Substitutions in a nanobody against a Spartinivicinus dehydrogenase

How do you cover a surface where greasy side chains sit right beside polar groups that give up water when buried? That is the problem on this largely helical site of a Spartinivicinus dehydrogenase, which mixes aromatic rings and prolines with amide side chains and exposed backbone. All structures and binding outcomes here are computed predictions, with nothing measured at the bench.

The target sequence: MSTTPSLEALFNQLANGIKQASSEVNQETLTNWINRCQELAECFKQGDEAAYQQGQDTVCQLINYWPQLTHLISRDLLWLLGGECLHFMPEEEIAVYQQLEELQASAEAANQSFDWQETKQLLNTQKTNSQVTTNKQFH

The starting nanobody: EVKLVESGGGLVQPGGSLRLSCAASGSVSSIKAMGWYRQTPGKQRDLVADINKDGRTHYGDSVKGRFTISRDNTKNTVYLQMNSLKPEDTAVYYCYGVDKYLREYWGQGTQVTVSS

The two are predicted to dock like this:
Amino acid sequence: MSTTPSLEALFNQLANGIKQASSEVNQETLTNWINRCQELAECFKQGDEAAYQQGQDTVCQLINYWPQLTHLISRDLLWLLGGECLHFMPEEEIAVYQQLEELQASAEAANQSFDWQETKQLLNTQKTNSQVTTNKQFH
Amino acid sequence: EVKLVESGGGLVQPGGSLRLSCAASGSVSSIKAMGWYRQTPGKQRDLVADINKDGRTHYGDSVKGRFTISRDNTKNTVYLQMNSLKPEDTAVYYCYGVDKYLREYWGQGTQVTVSS
């Protein structure tokens, strides 16, 4: 079974995080951000490809305008949105996500289950100490 | 790789003022925003104020109009001018920073006590 988070779920998670954080900040301003994230979640649920650009713009604007809320933005969200969001990811992190995608594709080709979060955690614990190039493990 | 050091906390009477400083060192060119949170015992840290590279600021509702955040770009230092202090402003004040990869850095905290 695949446990890859969906962009629908990630935008709902972001909306809920902003809602929980809103008690000390201007609620009308944050309501607009909450609504934008919920609308994006619905767009991704419906498979709307235009939602990728809107999602990237919304996340980048949130980072620029509300630095106190950036901890609510998951790394998976940045990766799965792509585009300008990748500028917030260091090269080593991108490499981990690229390897994660390769392992997922191999598992899918072999008709095997794949656990996104567990595999990501494993890759992160190995990234600085690996002496073997795991991206070429099928030699 | 970024270190934040606070100064300026202390004891002050109600209605008084304090000015906190937070100096950043290390990989400071990567910092996109800096600010202040405060924490009272038994509560989560609350936003006090922040300022980004463009000079845009945000304030918590309880301090708006009384506190002013500012930044000296040449020293990579932010200041929090706290005026009209009230007993409910008593807390540990933490400097924080966010870098271009959205990593958070926190200072050790400085105690501010407002007592009658």
């Amino acid at each position: 079974m695949s446990t890859t988070p969906s962009l629908e779920a990630l935008f709902n998670q972001l909306a809920n995080g902003i809602k929980q954080a809103s008690s000390e900040v201007n609620q009308e301003t944050l309501t607009n951000w909450i609504n934008r994230c919920q609308e994006l979640a619905e767009c991704f649920k419906q498979g709307d490809e235009a939602a990728y650009q809107q999602g990237q713009d919304t996340v980048c604007q949130l980072i620029n305008y509300w630095p106190q809320l950036t901890h609510l933005i998951s790394r998976d969200l940045l990766w799965l949105l792509g585009g300008e969001c990748l500028h917030f990811m260091p090269e080593e992190e991108i490499a981990v996500y690229q390897q994660l995608e390769e392992l997922q594709a191999s598992a899918e080709a072999a008709n095997q289950s794949f656990d996104w979060q567990e595999t990501k955690q494993l890759l992160n614990t190995q990234k600085t100490n690996s002496q073997v190039t795991t991206n070429k493990q099928f030699h | 790789e970024v270190k934040l050091v606070e100064s300026g906390g202390g004891l002050v009477q109600p209605g008084g003022s304090l000015r906190l400083s937070c100096a950043a060192s290390g990989s400071v060119s990567s910092i996109k925003a800096m600010g202040w949170y405060r924490q009272t015992p038994g509560k989560q840290r609350d936003l006090v104020a922040d300022i980004n590279k463009d000079g845009r600021t945000h304030y918590g509702d309880s301090v708006k109009g009384r506190f002013t955040i500012s930044r000296d770009n040449t020293k990579n230092t932010v200041y929090l001018q706290m005026n009209s202090l009230k007993p409910e402003d008593t807390a540990v004040y933490y400097c924080y920073g966010v870098d271009k990869y959205l990593r958070e850095y926190w200072g050790q905290g400085t105690q501010v006590t407002v007592s009658s």

Numbering runs sequentially along each chain, without an antibody numbering scheme. Each round modifies the parent, meaning the best design so far, and every substitution is in the nanobody.

Round 1 puts leucine in place of Lys32, serine in place of Arg56 and leucine in place of Val98, and the predicted verdict is a large impairment. In the parent, Lys32 hydrogen-bonds to the backbone of target Ile63, Arg56 lies against target Tyr65, and Val98 grazes target Pro67 and Thr70. The variant cannot be placed reliably, so its contacts cannot tell us which substitution matters.

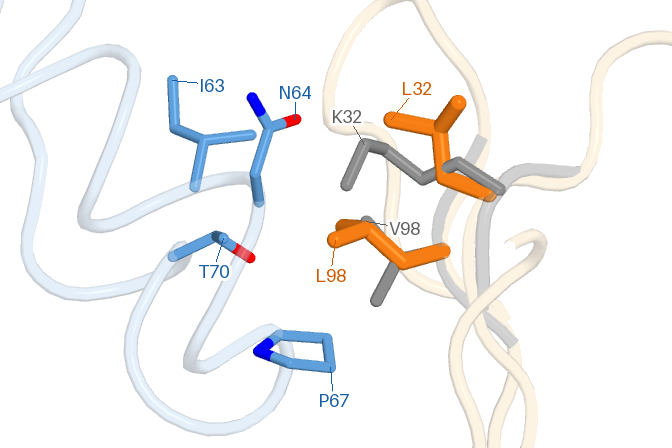
Leucines in place of Val98 and Lys32, overlaid on the parent's pose near target Ile63, Asn64, Pro67 and Thr70, with old side chains gray, new ones orange and target residues blue. Each close-up shows one of several predicted models, with close polar atoms joined by dashes; the text counts only contacts that most of the models share.

Round 2's variant, with tryptophan in place of Leu102, is predicted to bind far less strongly. This CDR3 leucine nestles among target Ile63, Thr70 and Phe88. No convincing complex emerges with tryptophan, whose double ring is plausibly too bulky for that space.

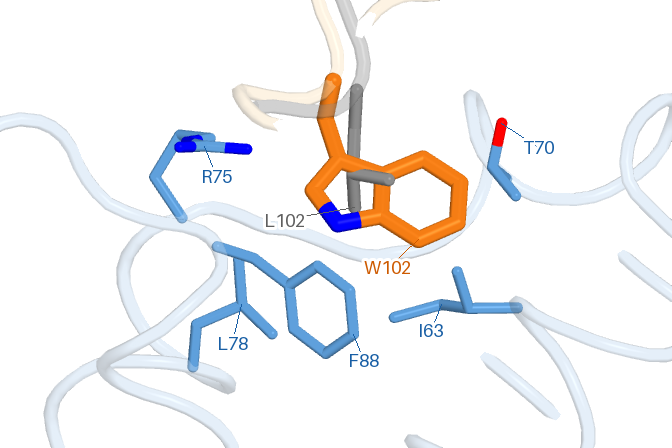
Tryptophan in place of Leu102, overlaid on the parent's pose among target Ile63, Thr70 and Phe88.

In round 3, serine in place of Val98 confers greatly diminished predicted binding relative to the parent. Valine, in CDR3, only brushes target Pro67 and Thr70, yet the serine variant has no dependable binding orientation. Perhaps even light nonpolar cover matters here.

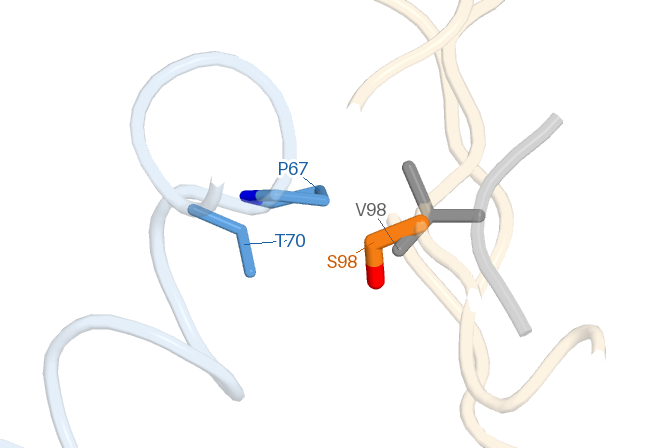
Serine in place of Val98, beside target Pro67 and Thr70.

Round 4 evaluates isoleucine in place of Asp50, asparagine in place of His58 and leucine in place of Val98, and the result is a much tighter predicted binder. In CDR2, Ile50 keeps the aspartate's contact with target Pro67 and also reaches Gln68. Asn58 still rests on target Trp66, and trades histidine's hydrogen bond to the Tyr65 backbone for packing and a hydrogen bond with Gln68. Leu98 sits against target Pro67 and Thr70, which valine hardly reached, and nanobody Asn52 also meets that proline. A more nonpolar enclosure for the proline ring may explain the gain, though the credit cannot be divided. All three substitutions carry forward.

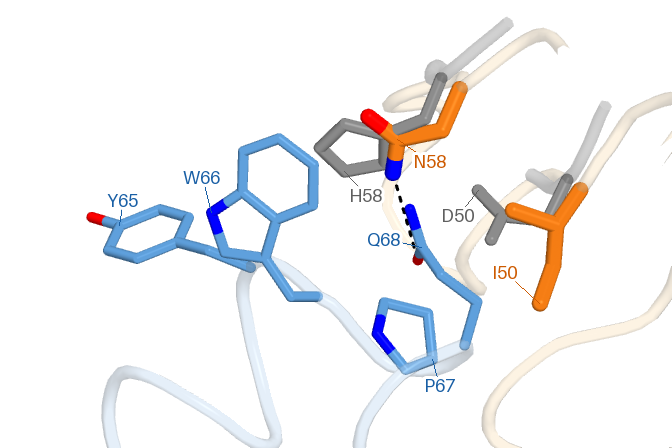
Asparagine in place of His58 and isoleucine in place of Asp50, along target Tyr65 to Gln68.

If round 5's glutamate in place of Tyr96, tyrosine in place of Leu98 and valine in place of Leu102 are introduced, binding is expected to suffer badly. The parent's Tyr96 skims target Pro67 and Thr70, Leu98 presses on both, and Leu102 contacts target Ile63 and Phe88. Added charge, extra bulk or shorter reach could each disturb this, but there is no trustworthy model of the complex to decide.

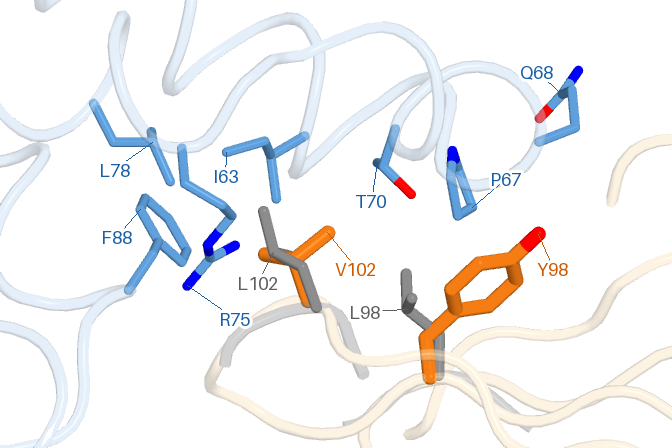
Valine in place of Leu102 and tyrosine in place of Leu98, near target Ile63, Pro67, Thr70 and Phe88.

Round 6's variant, with phenylalanine in place of Arg56, is predicted to bind far more strongly. Arginine's hydrogen bond to the backbone of target Asn64 disappears, while packing against Tyr65 remains. Elsewhere, nanobody Lys32 gains contact with target Phe88, and nanobody Asn52 leaves target Pro67. A rigid aromatic ring probably partners the tyrosine better than a flexible, charged chain does. This becomes the parent.

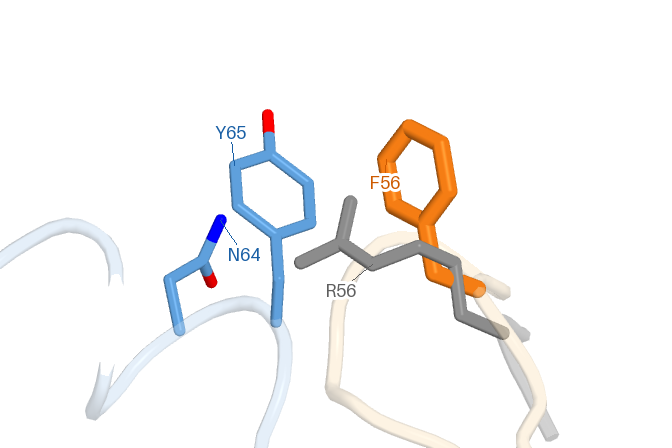
Phenylalanine in place of Arg56, beside target Asn64 and Tyr65.

Judged against that parent, round 7's leucine in place of Phe56, histidine in place of Asn58 and isoleucine in place of Tyr96 sharply diminish modelled binding. They remove the ring on target Tyr65, the amide bonded to its backbone, and a faint touch on target Pro67 and Thr70. The variant's placement is too uncertain to say what the new side chains do.

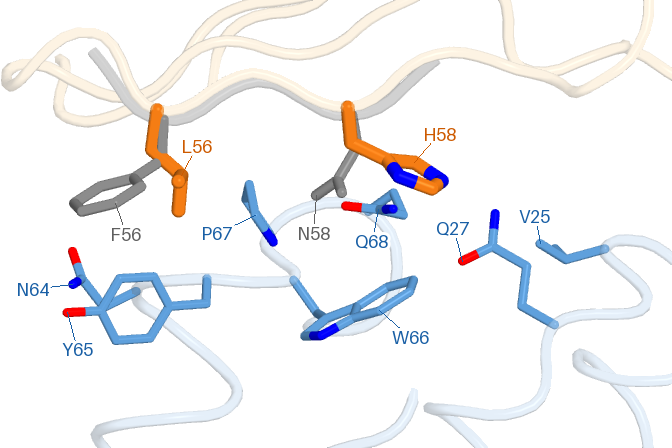
Histidine in place of Asn58 and leucine in place of Phe56, overlaid on the parent's pose near target Asn64 to Gln68.

Round 8 tests threonine in place of Val28, glutamate in place of Phe56 and phenylalanine in place of Asn58, giving a much looser predicted binder. Position 28 has no lasting contact either way. Glu56 loses the packing on target Tyr65, and Phe58 lies against target Pro67 and Gln68 without asparagine's bond to the Tyr65 backbone. Nanobody Lys32 and Asn52 also release target Phe88 and the Asn64 backbone, respectively. A weakened CDR2 grip is the likely cause.

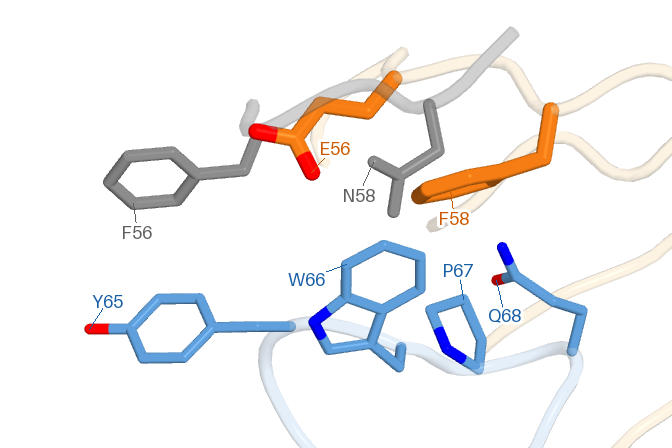
Phenylalanine in place of Asn58 and glutamate in place of Phe56, along target Tyr65 to Gln68.

With isoleucine in place of Lys32, phenylalanine in place of Tyr101 and proline in place of Glu104, round 9's predicted verdict is improvement. Phe101 keeps tyrosine's contacts, packing against target Phe88, Met89 and Pro90 and bonding through its own backbone to target Arg75. Ile32 gives up lysine's contact with target Phe88 and only grazes Ile63, while Pro104 loses a marginal touch on target His71. These contacts do not explain the gain, but all three substitutions are kept.

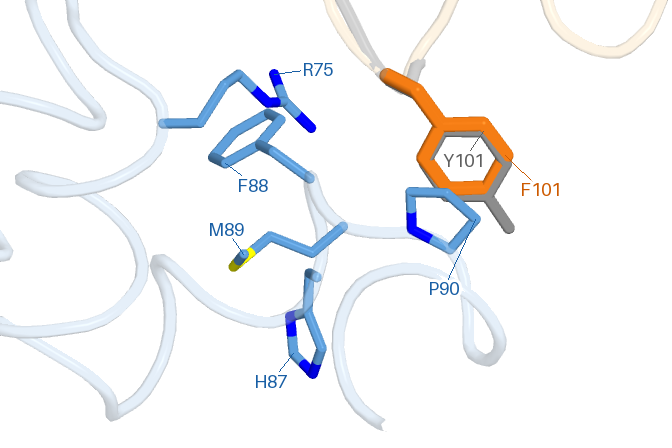
Phenylalanine in place of Tyr101, near target Arg75, Phe88, Met89 and Pro90.

Round 10's variant, with tyrosine in place of Ala33, is expected to bind much less strongly. Either residue at this CDR1 position touches target Pro67. With tyrosine, however, nanobody Leu47 and Ile50 lose target Gln68, and nanobody Asn58 loses target Trp66. The large ring seems to prop the surfaces apart where a methyl group lets them close.

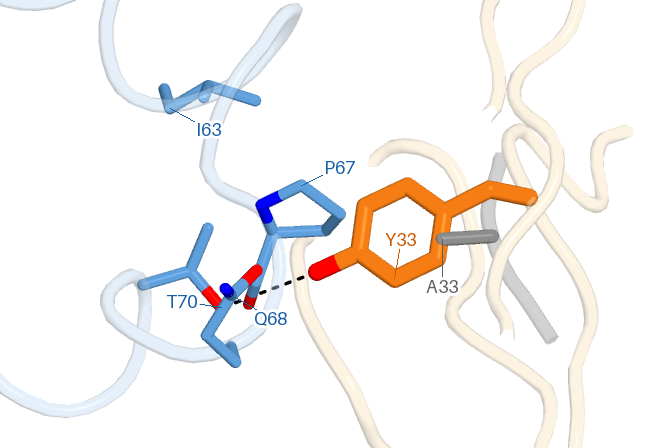
Tyrosine in place of Ala33, near target Ile63, Pro67, Gln68 and Thr70.

Compared with the parent, round 11's serine in place of Leu102 greatly reduces predicted binding. Serine hydrogen-bonds to target Arg75, but leucine's packing on target Ile63, Thr70 and Phe88 is gone, as is the bond from the nanobody's Phe101 backbone to that arginine. In effect, one hydrogen bond replaces another, which apparently leaves nothing to pay for the lost packing.

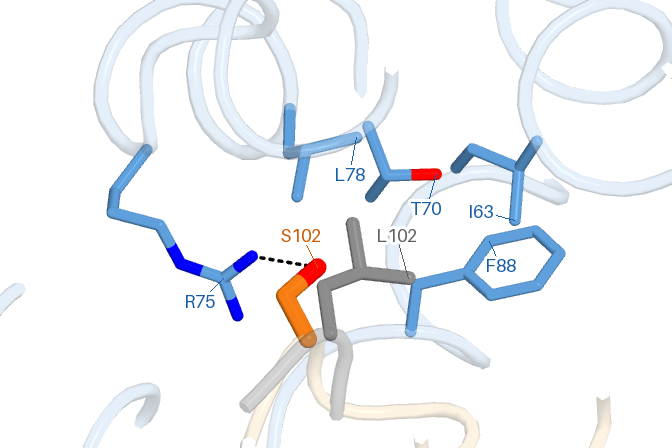
Serine in place of Leu102, among target Ile63, Thr70, Arg75 and Phe88.

Round 12 evaluates valine in place of Ile32, tryptophan in place of Asp54 and valine in place of Phe101, and the modelled binder is looser. Val32 loses the light touch on target Ile63. Trp54 leans on target Asn64, which aspartate scarcely reached, while nanobody Asn52 loses a hydrogen bond to that residue. Val101 retains the ring's contacts except target Met89. Any of these losses could contribute.

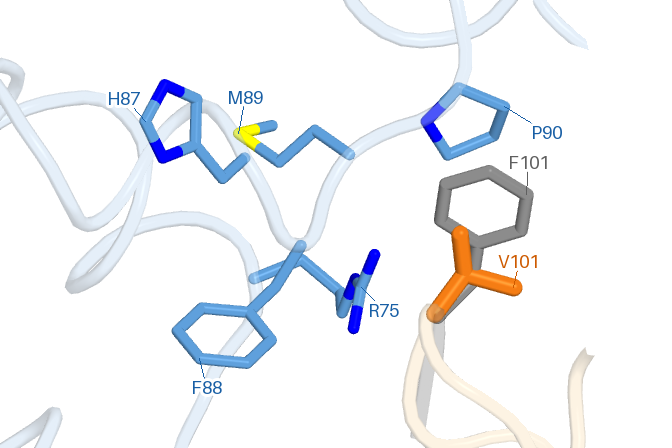
Valine in place of Phe101, near target Arg75, Phe88, Met89 and Pro90.

If arginine goes in place of Phe101, as in round 13, the prediction is impairment. Arginine keeps the backbone bond to target Arg75 and the packing on Met89 and Pro90, and adds a hydrogen bond to the backbone of target His87. It loses target Phe88, however, which suggests that nonpolar cover of this patch is worth more than the extra bond.

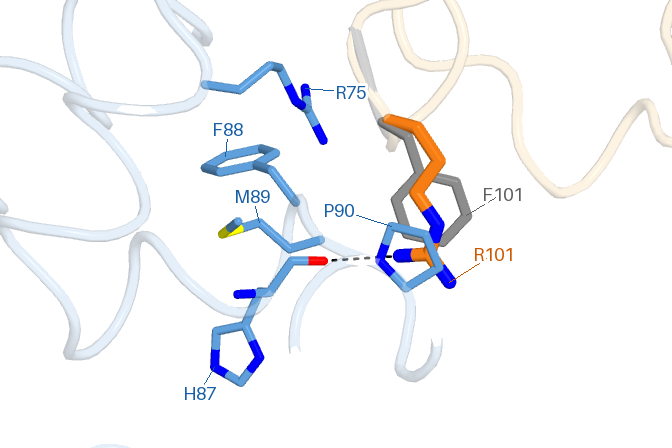
Arginine in place of Phe101, near target Arg75 and His87 to Pro90.

Round 14's variant has serine in place of Phe56, phenylalanine in place of Asn58 and tyrosine in place of Phe101, and is predicted to bind far more weakly. Ser56 falls short of target Tyr65. Phe58 contacts target Tyr65 and Trp66 but cannot make asparagine's hydrogen bonds to the Tyr65 backbone and Gln68. Nanobody Asn52 exchanges a bond to target Asn64 for packing on Pro67. Since Tyr101 preserves phenylalanine's contacts, suspicion falls mainly on CDR2.

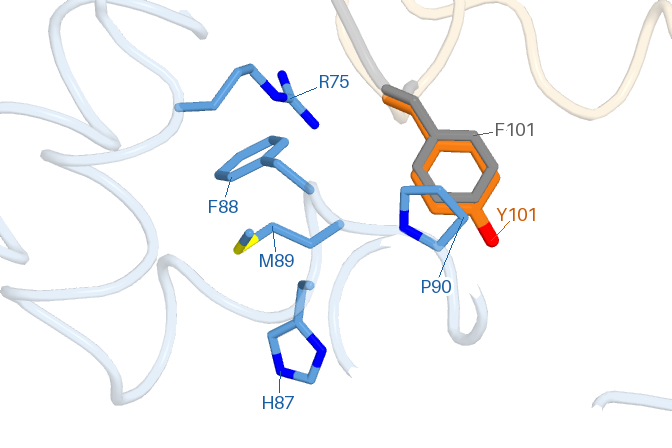
Tyrosine in place of Phe101, near target Arg75, Phe88, Met89 and Pro90.

Against the parent, round 15's serine in place of Asp54, isoleucine in place of Phe56 and serine in place of Leu102 confer much poorer computed binding. Position 54 still just brushes target Asn64, Ile56 still meets target Tyr65, and nanobody Asp61 gains contact with target Val25. Ser102 again trades leucine's packing for a bond to target Arg75, which, given round 11, could account for the drop.

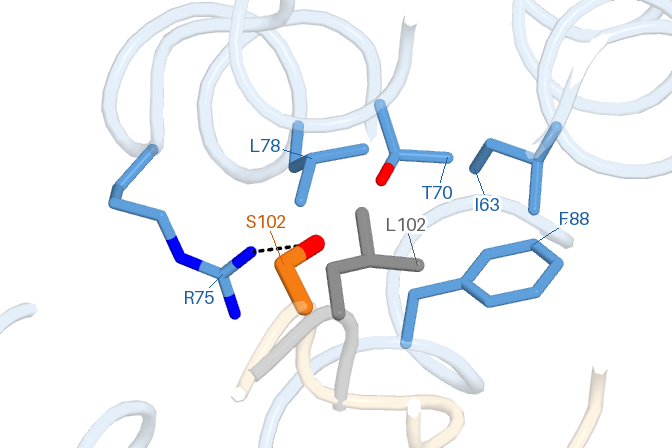
Serine in place of Leu102, with target Ile63, Thr70, Arg75, Leu78 and Phe88.

The best design overall comes from round 9 and carries Ile32, Ile50, Phe56, Asn58, Leu98, Phe101 and Pro104. It is predicted to bind far better than the starting nanobody, with a confidently modelled interface.

Its sequence: EVKLVESGGGLVQPGGSLRLSCAASGSVSSIIAMGWYRQTPGKQRDLVAIINKDGFTNYGDSVKGRFTISRDNTKNTVYLQMNSLKPEDTAVYYCYGLDKFLRPYWGQGTQVTVSS

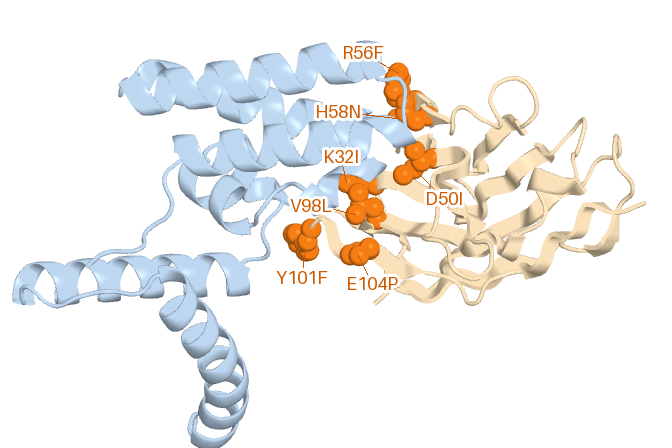
The whole final complex, with the target pale blue, the nanobody pale orange and side chains that differ from the start as orange spheres.

For this target, the predictions favor close nonpolar cover of its Pro67, supplied by a small Ala33 and aliphatic Ile50 and Leu98, with framework Leu47 against neighboring target Gln68. They favor phenylalanine at nanobody position 56 for target Tyr65, phenylalanine at 101 for target Phe88, Met89 and Pro90, and leucine at 102 among target Ile63, Thr70 and Phe88. Hydrogen bonds come from nanobody Asn52 to target Asn64, from nanobody Asn58 to target Tyr65 and Gln68, and from the backbone at 101 to target Arg75. The choices of Ile50, Asn58 and Leu98 are supported as a group.

The predictions disfavor a bulky ring at nanobody positions 33 or 102, serine at 98 or 102, and arginine at 56 or 101. In particular, they argue against giving up well-fitted nonpolar packing to gain a hydrogen bond.